# A nanobody against the N-terminal face of a Fur regulator

A methionine opens the chain of the ferric uptake regulator (Fur family) from an unclassified Hydrogenobaculum, offering a binder both a greasy side chain and a polar backbone. Beside it runs a helix bearing a phenylalanine and lysines.

Target sequence: MKKAFAISKLRELGYKITPQREYVLDLFLNSKEHPSAEALYGMVKERFPYISLSTVYNTLNTLVDIGLAKTIYLEDKTYFDPNMEPHSHFVCEHCGSIYDMEPVSIDLSSVKNDNIARTTSVEVFLYGVCKNCINVKAN

Starting nanobody: QVQLQESGGGLVQPGGSLRLSCAASGSVRSILIMGWYRQAPGKQRELVAAIASSGVTAYADSVKGRFTISRDNAKNTVYLQMNSLKPEDTAVYYCTALLIGRTDDYWGQGTQVTVSS

Structure prediction before any mutation:
Amino acid sequence: MKKAFAISKLRELGYKITPQREYVLDLFLNSKEHPSAEALYGMVKERFPYISLSTVYNTLNTLVDIGLAKTIYLEDKTYFDPNMEPHSHFVCEHCGSIYDMEPVSIDLSSVKNDNIARTTSVEVFLYGVCKNCINVKAN
Amino acid sequence: QVQLQESGGGLVQPGGSLRLSCAASGSVRSILIMGWYRQAPGKQRELVAAIASSGVTAYADSVKGRFTISRDNAKNTVYLQMNSLKPEDTAVYYCTALLIGRTDDYWGQGTQVTVSS
């Protein structure tokens, strides 16, 4: 259903459903990673050398608009997250990898600010060193 | 887990209307997308219409402008209003749901829609 819904919506928006765009959908929707548009474009170019970066961007942005992906803004870069389950992220300061983790809850009852009418979302990021990076140093 | 119960199928003349209903029960707060697939004899199943938890809708080109999907959140029910029915719309219609975090869809048992003079 997820891919079929995305394809139907992309057609409604006037996009052609090319083999390249389908491959973007297949790679992204089945990914456990958080690619940038540029990273995903590089992967798709291995099979479809003439794909445009705009095809990747408008496909990913459509997924965000229809609620099948989220954006992660990190250090002036945009990453895309296909995981719609409630979760938090761990960022390795050494390699820059972004990992999904179980949600971290924050007690909002202590939040006081006269400018806030209501809170609609909370994002939690943990920073540190991942096991891959610490193991490489140990070797 | 989610259970889906379809109703509203039947026999109609060309140009007629039907309204399909799908009531969801169980883990309904985890539903990311609900919608309708159809399967005509000798054909593959195709997405007809779907509505995401965001309220965004999508339609197959063959039904756009004739079919309308809607949702009643209080009843956890989606509806498919089918107007200007054609013989080509004859199929078994399946309610489907995709849960957040799942890759496999939940399926109802299907309801027959027959458009015949």

Numbering is sequential along each chain. All structures and binding outcomes here come from computation, and none has been checked by experiment. Each design edits the best nanobody so far, called the working design, and is compared with it.

## The hydrophobic patch and its rim

With I33Y and G35Y, predicted affinity decreases sharply. In CDR1, I33 lies against target M1, F5 and L68, while G35 grazes M1. Two aromatic rings may overcrowd this patch, but the variant cannot be placed reliably, so its contacts are unknown.

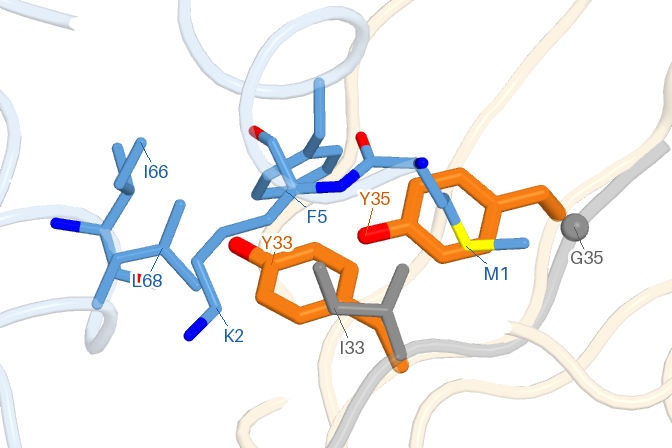
I33Y and G35Y laid onto the earlier pose near target M1, F5 and L68, with old side chains gray, new ones orange and target residues blue. Only one of the repeated predictions is pictured each time, with dashes for its possible hydrogen bonds; the discussion ignores those that don't recur across predictions.

The CDR2 pair A52V and V56Y is predicted to weaken binding. V52 keeps target F5 and adds L68, while Y56 keeps I66 but trades K9 for D65. Binder Y59 gains a backbone hydrogen bond to target S8, yet T57 and A58 both lose K9, suggesting that the added bulk displaces the loop.

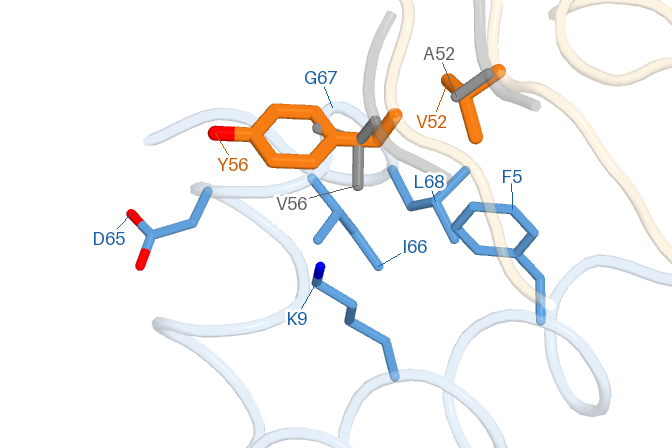
A52V and V56Y beside target F5, K9, D65, I66 and L68.

Combining T57I, L98V and R102E increases predicted affinity, and all three edits enter the working design. I57 retains the backbone hydrogen bond to target K9. In CDR3, V98 touches target M1 as well as K2, and E102 makes a backbone hydrogen bond to K2, where arginine had no lasting contact. Binder K64 also gains a salt bridge to target E12, and Y59 moves its bond from E12 to S8. An acid plausibly suits this lysine-bearing surface, though the credit cannot be divided.

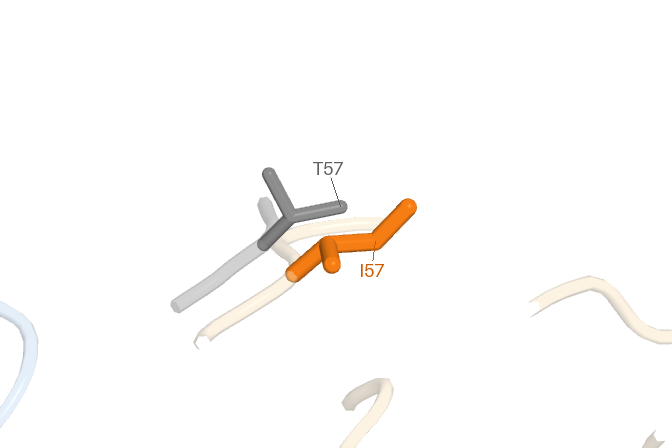
T57I, with no target residue close enough to be drawn.

L32I with M34L is predicted to weaken binding greatly. L32 rests on target L68, whereas I32 only brushes L68 and K2, perhaps because it branches nearer the backbone. L34 loses a faint contact with target M1, and binder S54 loses its hydrogen bond to the target I66 backbone.

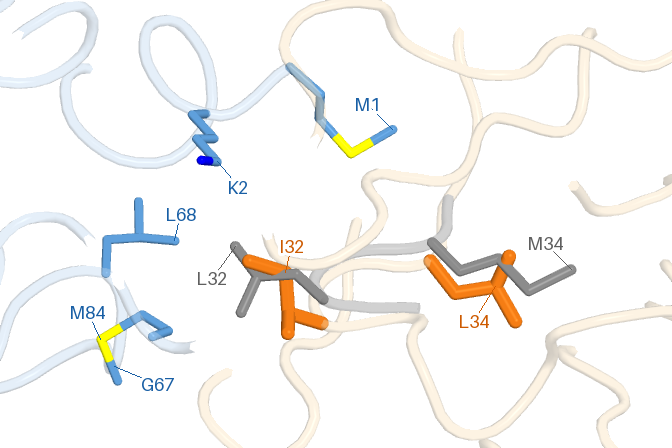
L32I and M34L near target M1, K2, L68 and M84.

## Between the N-terminus and the M84 loop

For I33F and I100Y, predicted affinity decreases steeply. I33 now covers target M1, K2, F5 and L68, and I100 in CDR3 meets M84 and E85. Rigid rings may fit these spots poorly, although no dependable pose emerges to show it.

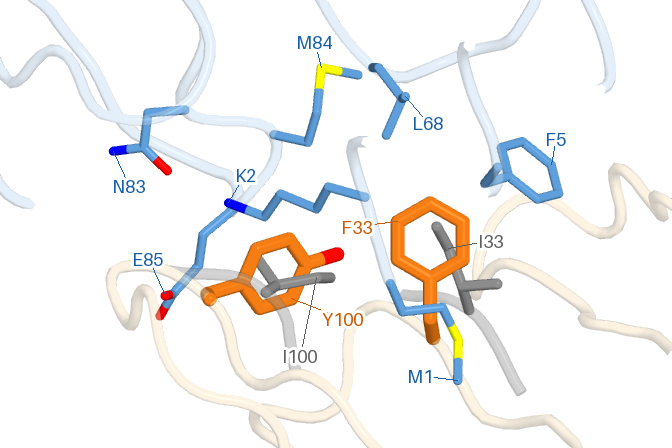
I33F and I100Y with target M1, F5, L68, M84 and E85.

T96Q and I100H bring a large decrease in predicted affinity. Q96, at the base of CDR3, still meets target M1, and H100 still meets M84 and E85. These unchanged contacts do not explain the loss.

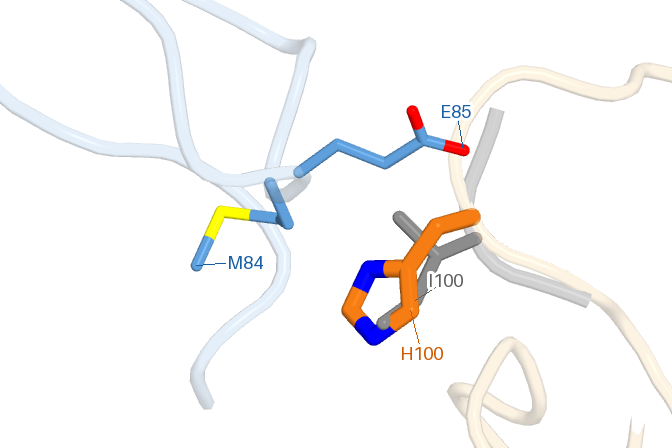
I100H beside target M84 and E85.

The edits L32M and G35S are predicted to weaken binding severely. They alter the binder's contact with target L68 and add a side chain near M1. The resulting pose is uncertain, leaving open whether the flexible methionine or the loss of glycine matters more.

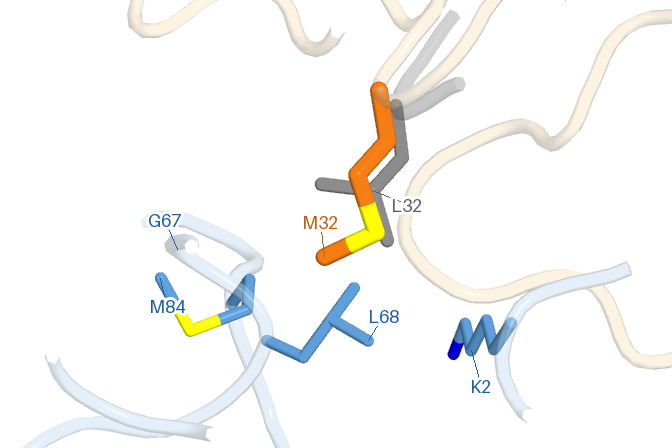
L32M near target K2, G67, L68 and M84.

## Along the first helix

Under I33L, I57T and A58L, predicted affinity decreases markedly. L33 keeps isoleucine's partners, T57 keeps the backbone bond to target K9, and L58 adds S8 to F5 and K9. Around them, however, binder S54, V56 and Y59 lose target I66, K9 and S8 respectively. The reshaped side chains may unseat CDR2.

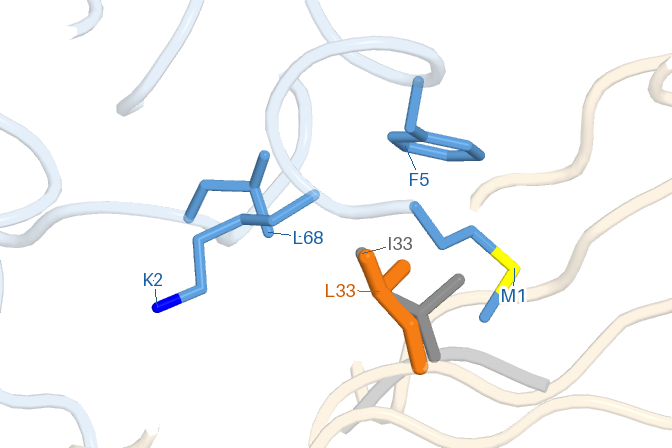
I33L among target M1, K2, F5 and L68.

I33M, V98R and G101Y together are predicted to weaken binding substantially. M33 loses target L68, while R98 gives up M1 and brings its positive charge close to K2, a likely repulsion. Y101 settles against target N83 and E85, where glycine had only skimmed E85, but binder S54 again loses its bond to I66.

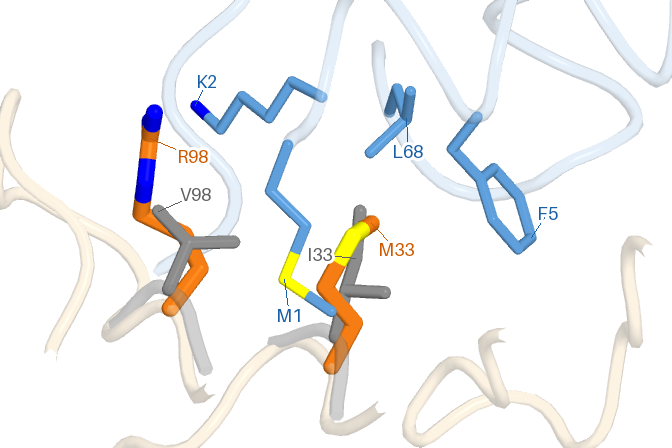
I33M and V98R near target M1, K2, F5 and L68.

Predicted affinity decreases with I57T, V98L and E102G. T57 still bonds to target K9, and binder Y59 regains E12, but L98 no longer reaches M1 and G102 loses the bond to K2. Those losses suggest that the CDR3 hold on the N-terminus matters, without ruling out a role for I57.

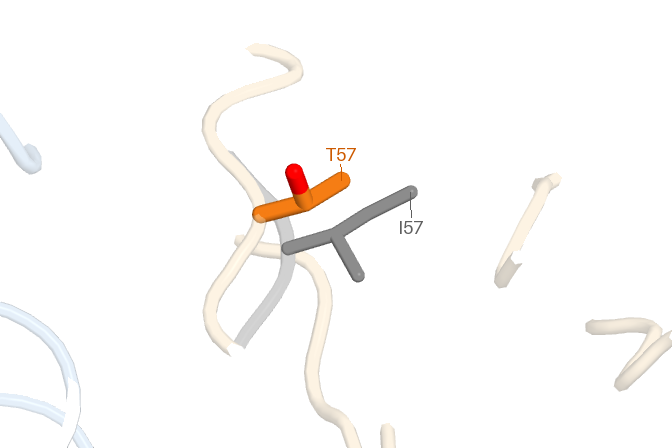
I57T, with no target residue near enough to appear.

## Polar contacts around the patch

S54N and T103N are predicted to strengthen binding, and both are carried forward. N54 preserves the hydrogen bond to the target I66 backbone. T103 had scarcely reached target N30, whereas N103 hydrogen-bonds to both K2 and N30. Its longer amide, able to donate and accept bonds, is a plausible source of the gain.

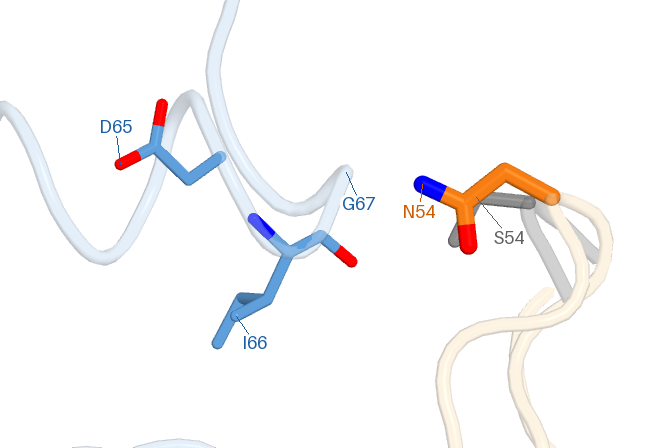
S54N beside target D65, I66 and G67.

With I33R and Y59P, the design suffers a large decrease in predicted affinity. Arginine would put a charge against target M1, F5 and L68, and proline would constrain the backbone that bonds to S8. Either could be damaging, but the pose is too uncertain to tell.

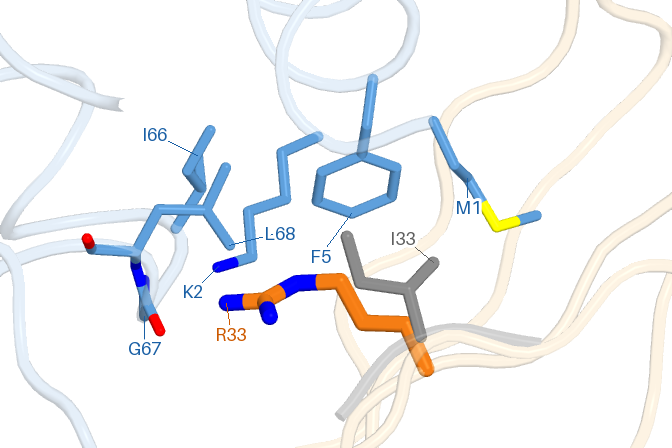
I33R laid onto the earlier pose, near target M1, F5 and L68.

Introducing S30R and I100K increases predicted affinity, and this becomes the working design. In CDR1, S30 had no stable partner, but R30 forms a salt bridge with target E85. K100 keeps the contacts with M84 and E85, probably offering its hydrocarbon stem to one and a complementary charge to the other.

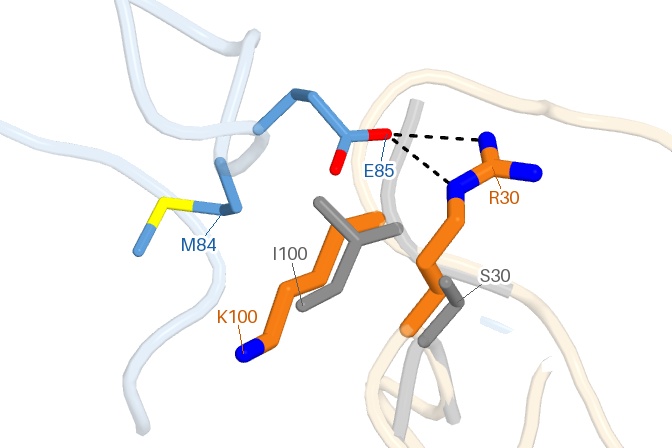
S30R and I100K beside target M84 and E85.

## CDR3 and the supporting positions

K100N with D105N is predicted to weaken binding. N100 still touches target M84 and E85, N105 still contacts M1 and bonds to its backbone, and binder L32 gains K2. The contacts offer no explanation, but both edits remove a charge that may complement the target, at E85 and at the N-terminus.

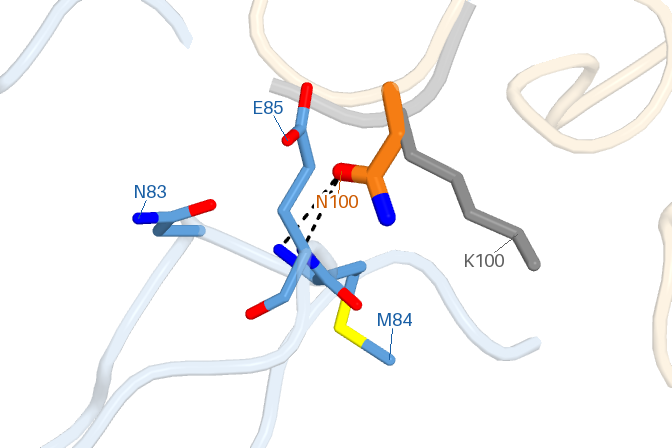
K100N near target N83, M84 and E85.

Predicted affinity decreases for Y59H and D105Y. H59 keeps the backbone bond to target S8, Y105 keeps both interactions with M1, and binder L32 again picks up K2. With no contact lost, the missing acid at 105 is only a candidate cause.

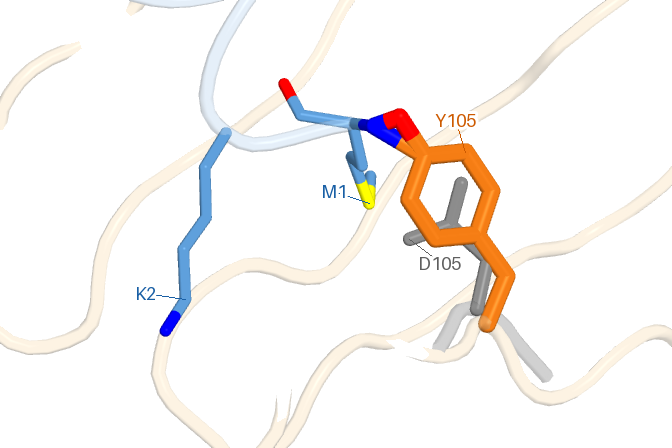
D105Y beside target M1 and K2.

M34I and L99Q leave predicted affinity essentially unchanged, so neither is kept. Before and after, position 34 only skims target M1 and position 99 only skims K2. Such marginal contacts apparently tolerate these replacements.

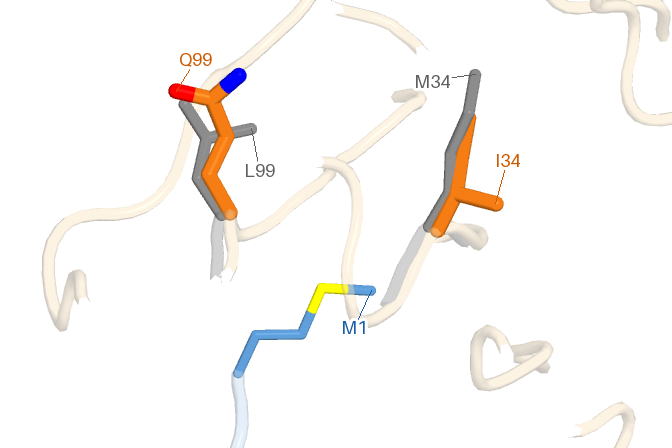
M34I and L99Q, with target M1.

Predicted affinity holds about level with I51V and D105E, and the working design stays as it is. V51, like isoleucine, hardly meets target F5. E105 retains the contact and backbone bond with M1. Glutamate's tolerance, set beside the asparagine and tyrosine designs, suggests that charge matters more than length here.

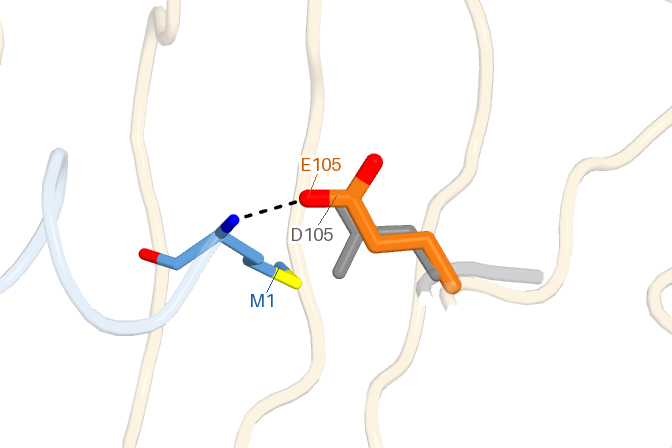
D105E beside target M1.

V56Y and T96Y are predicted to weaken binding drastically. V56 sits against target F5, K9 and I66, and T96 against M1. Tyrosine may be too large at either position, though the model finds no convincing arrangement for the complex.

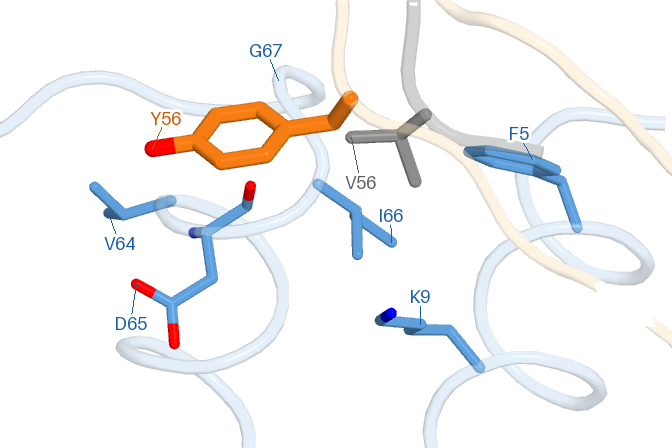
V56Y near target F5, K9, D65 and I66.

## What the site asks of a binder

The best design carries S30R, S54N, T57I, L98V, I100K, R102E and T103N. Its modelled interface is confident, and its predicted affinity is far higher than at the start.

Final nanobody: QVQLQESGGGLVQPGGSLRLSCAASGSVRRILIMGWYRQAPGKQRELVAAIASNGVIAYADSVKGRFTISRDNAKNTVYLQMNSLKPEDTAVYYCTAVLKGENDDYWGQGTQVTVSS

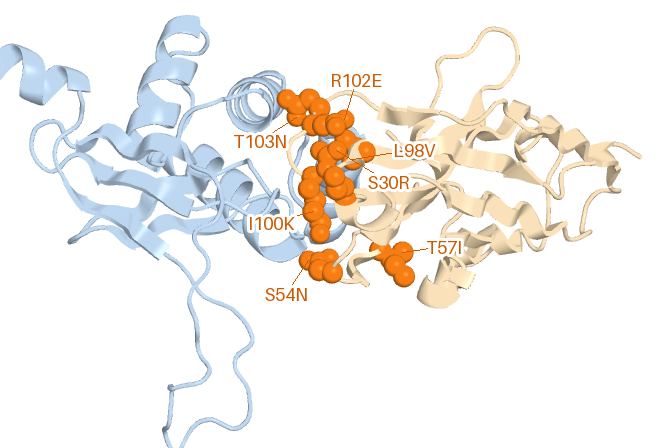
The final complex, with the target pale blue, the binder pale orange and side chains that differ from the start as orange spheres.

The predictions favor a close-fitting, largely aliphatic core. Binder L32 and I33 cover target L68, with I33 also reaching M1, K2 and F5. Compact A50, A52, V56 and A58 surround target F5, helped by framework L47, while Y37, T96 and V98 meet M1. The backbone at binder positions 57 and 59 bonds to target K9 and S8.

Around this core, they favor matched polar groups: binder R30 and K100 near target E85, K64 opposite E12, E102 near K2, and an acid at 105 beside M1. Binder N54 bonds to the target I66 backbone, and N103 to K2, N30 and the L29 backbone.

They disfavor replacing L32, I33 or G35, enlarging positions 56, 58 or 96, placing a ring at 100, and bringing a positive charge at 98 close to target K2. Because every design combines edits, these preferences remain inferences, best supported where a pattern recurs, as at I33.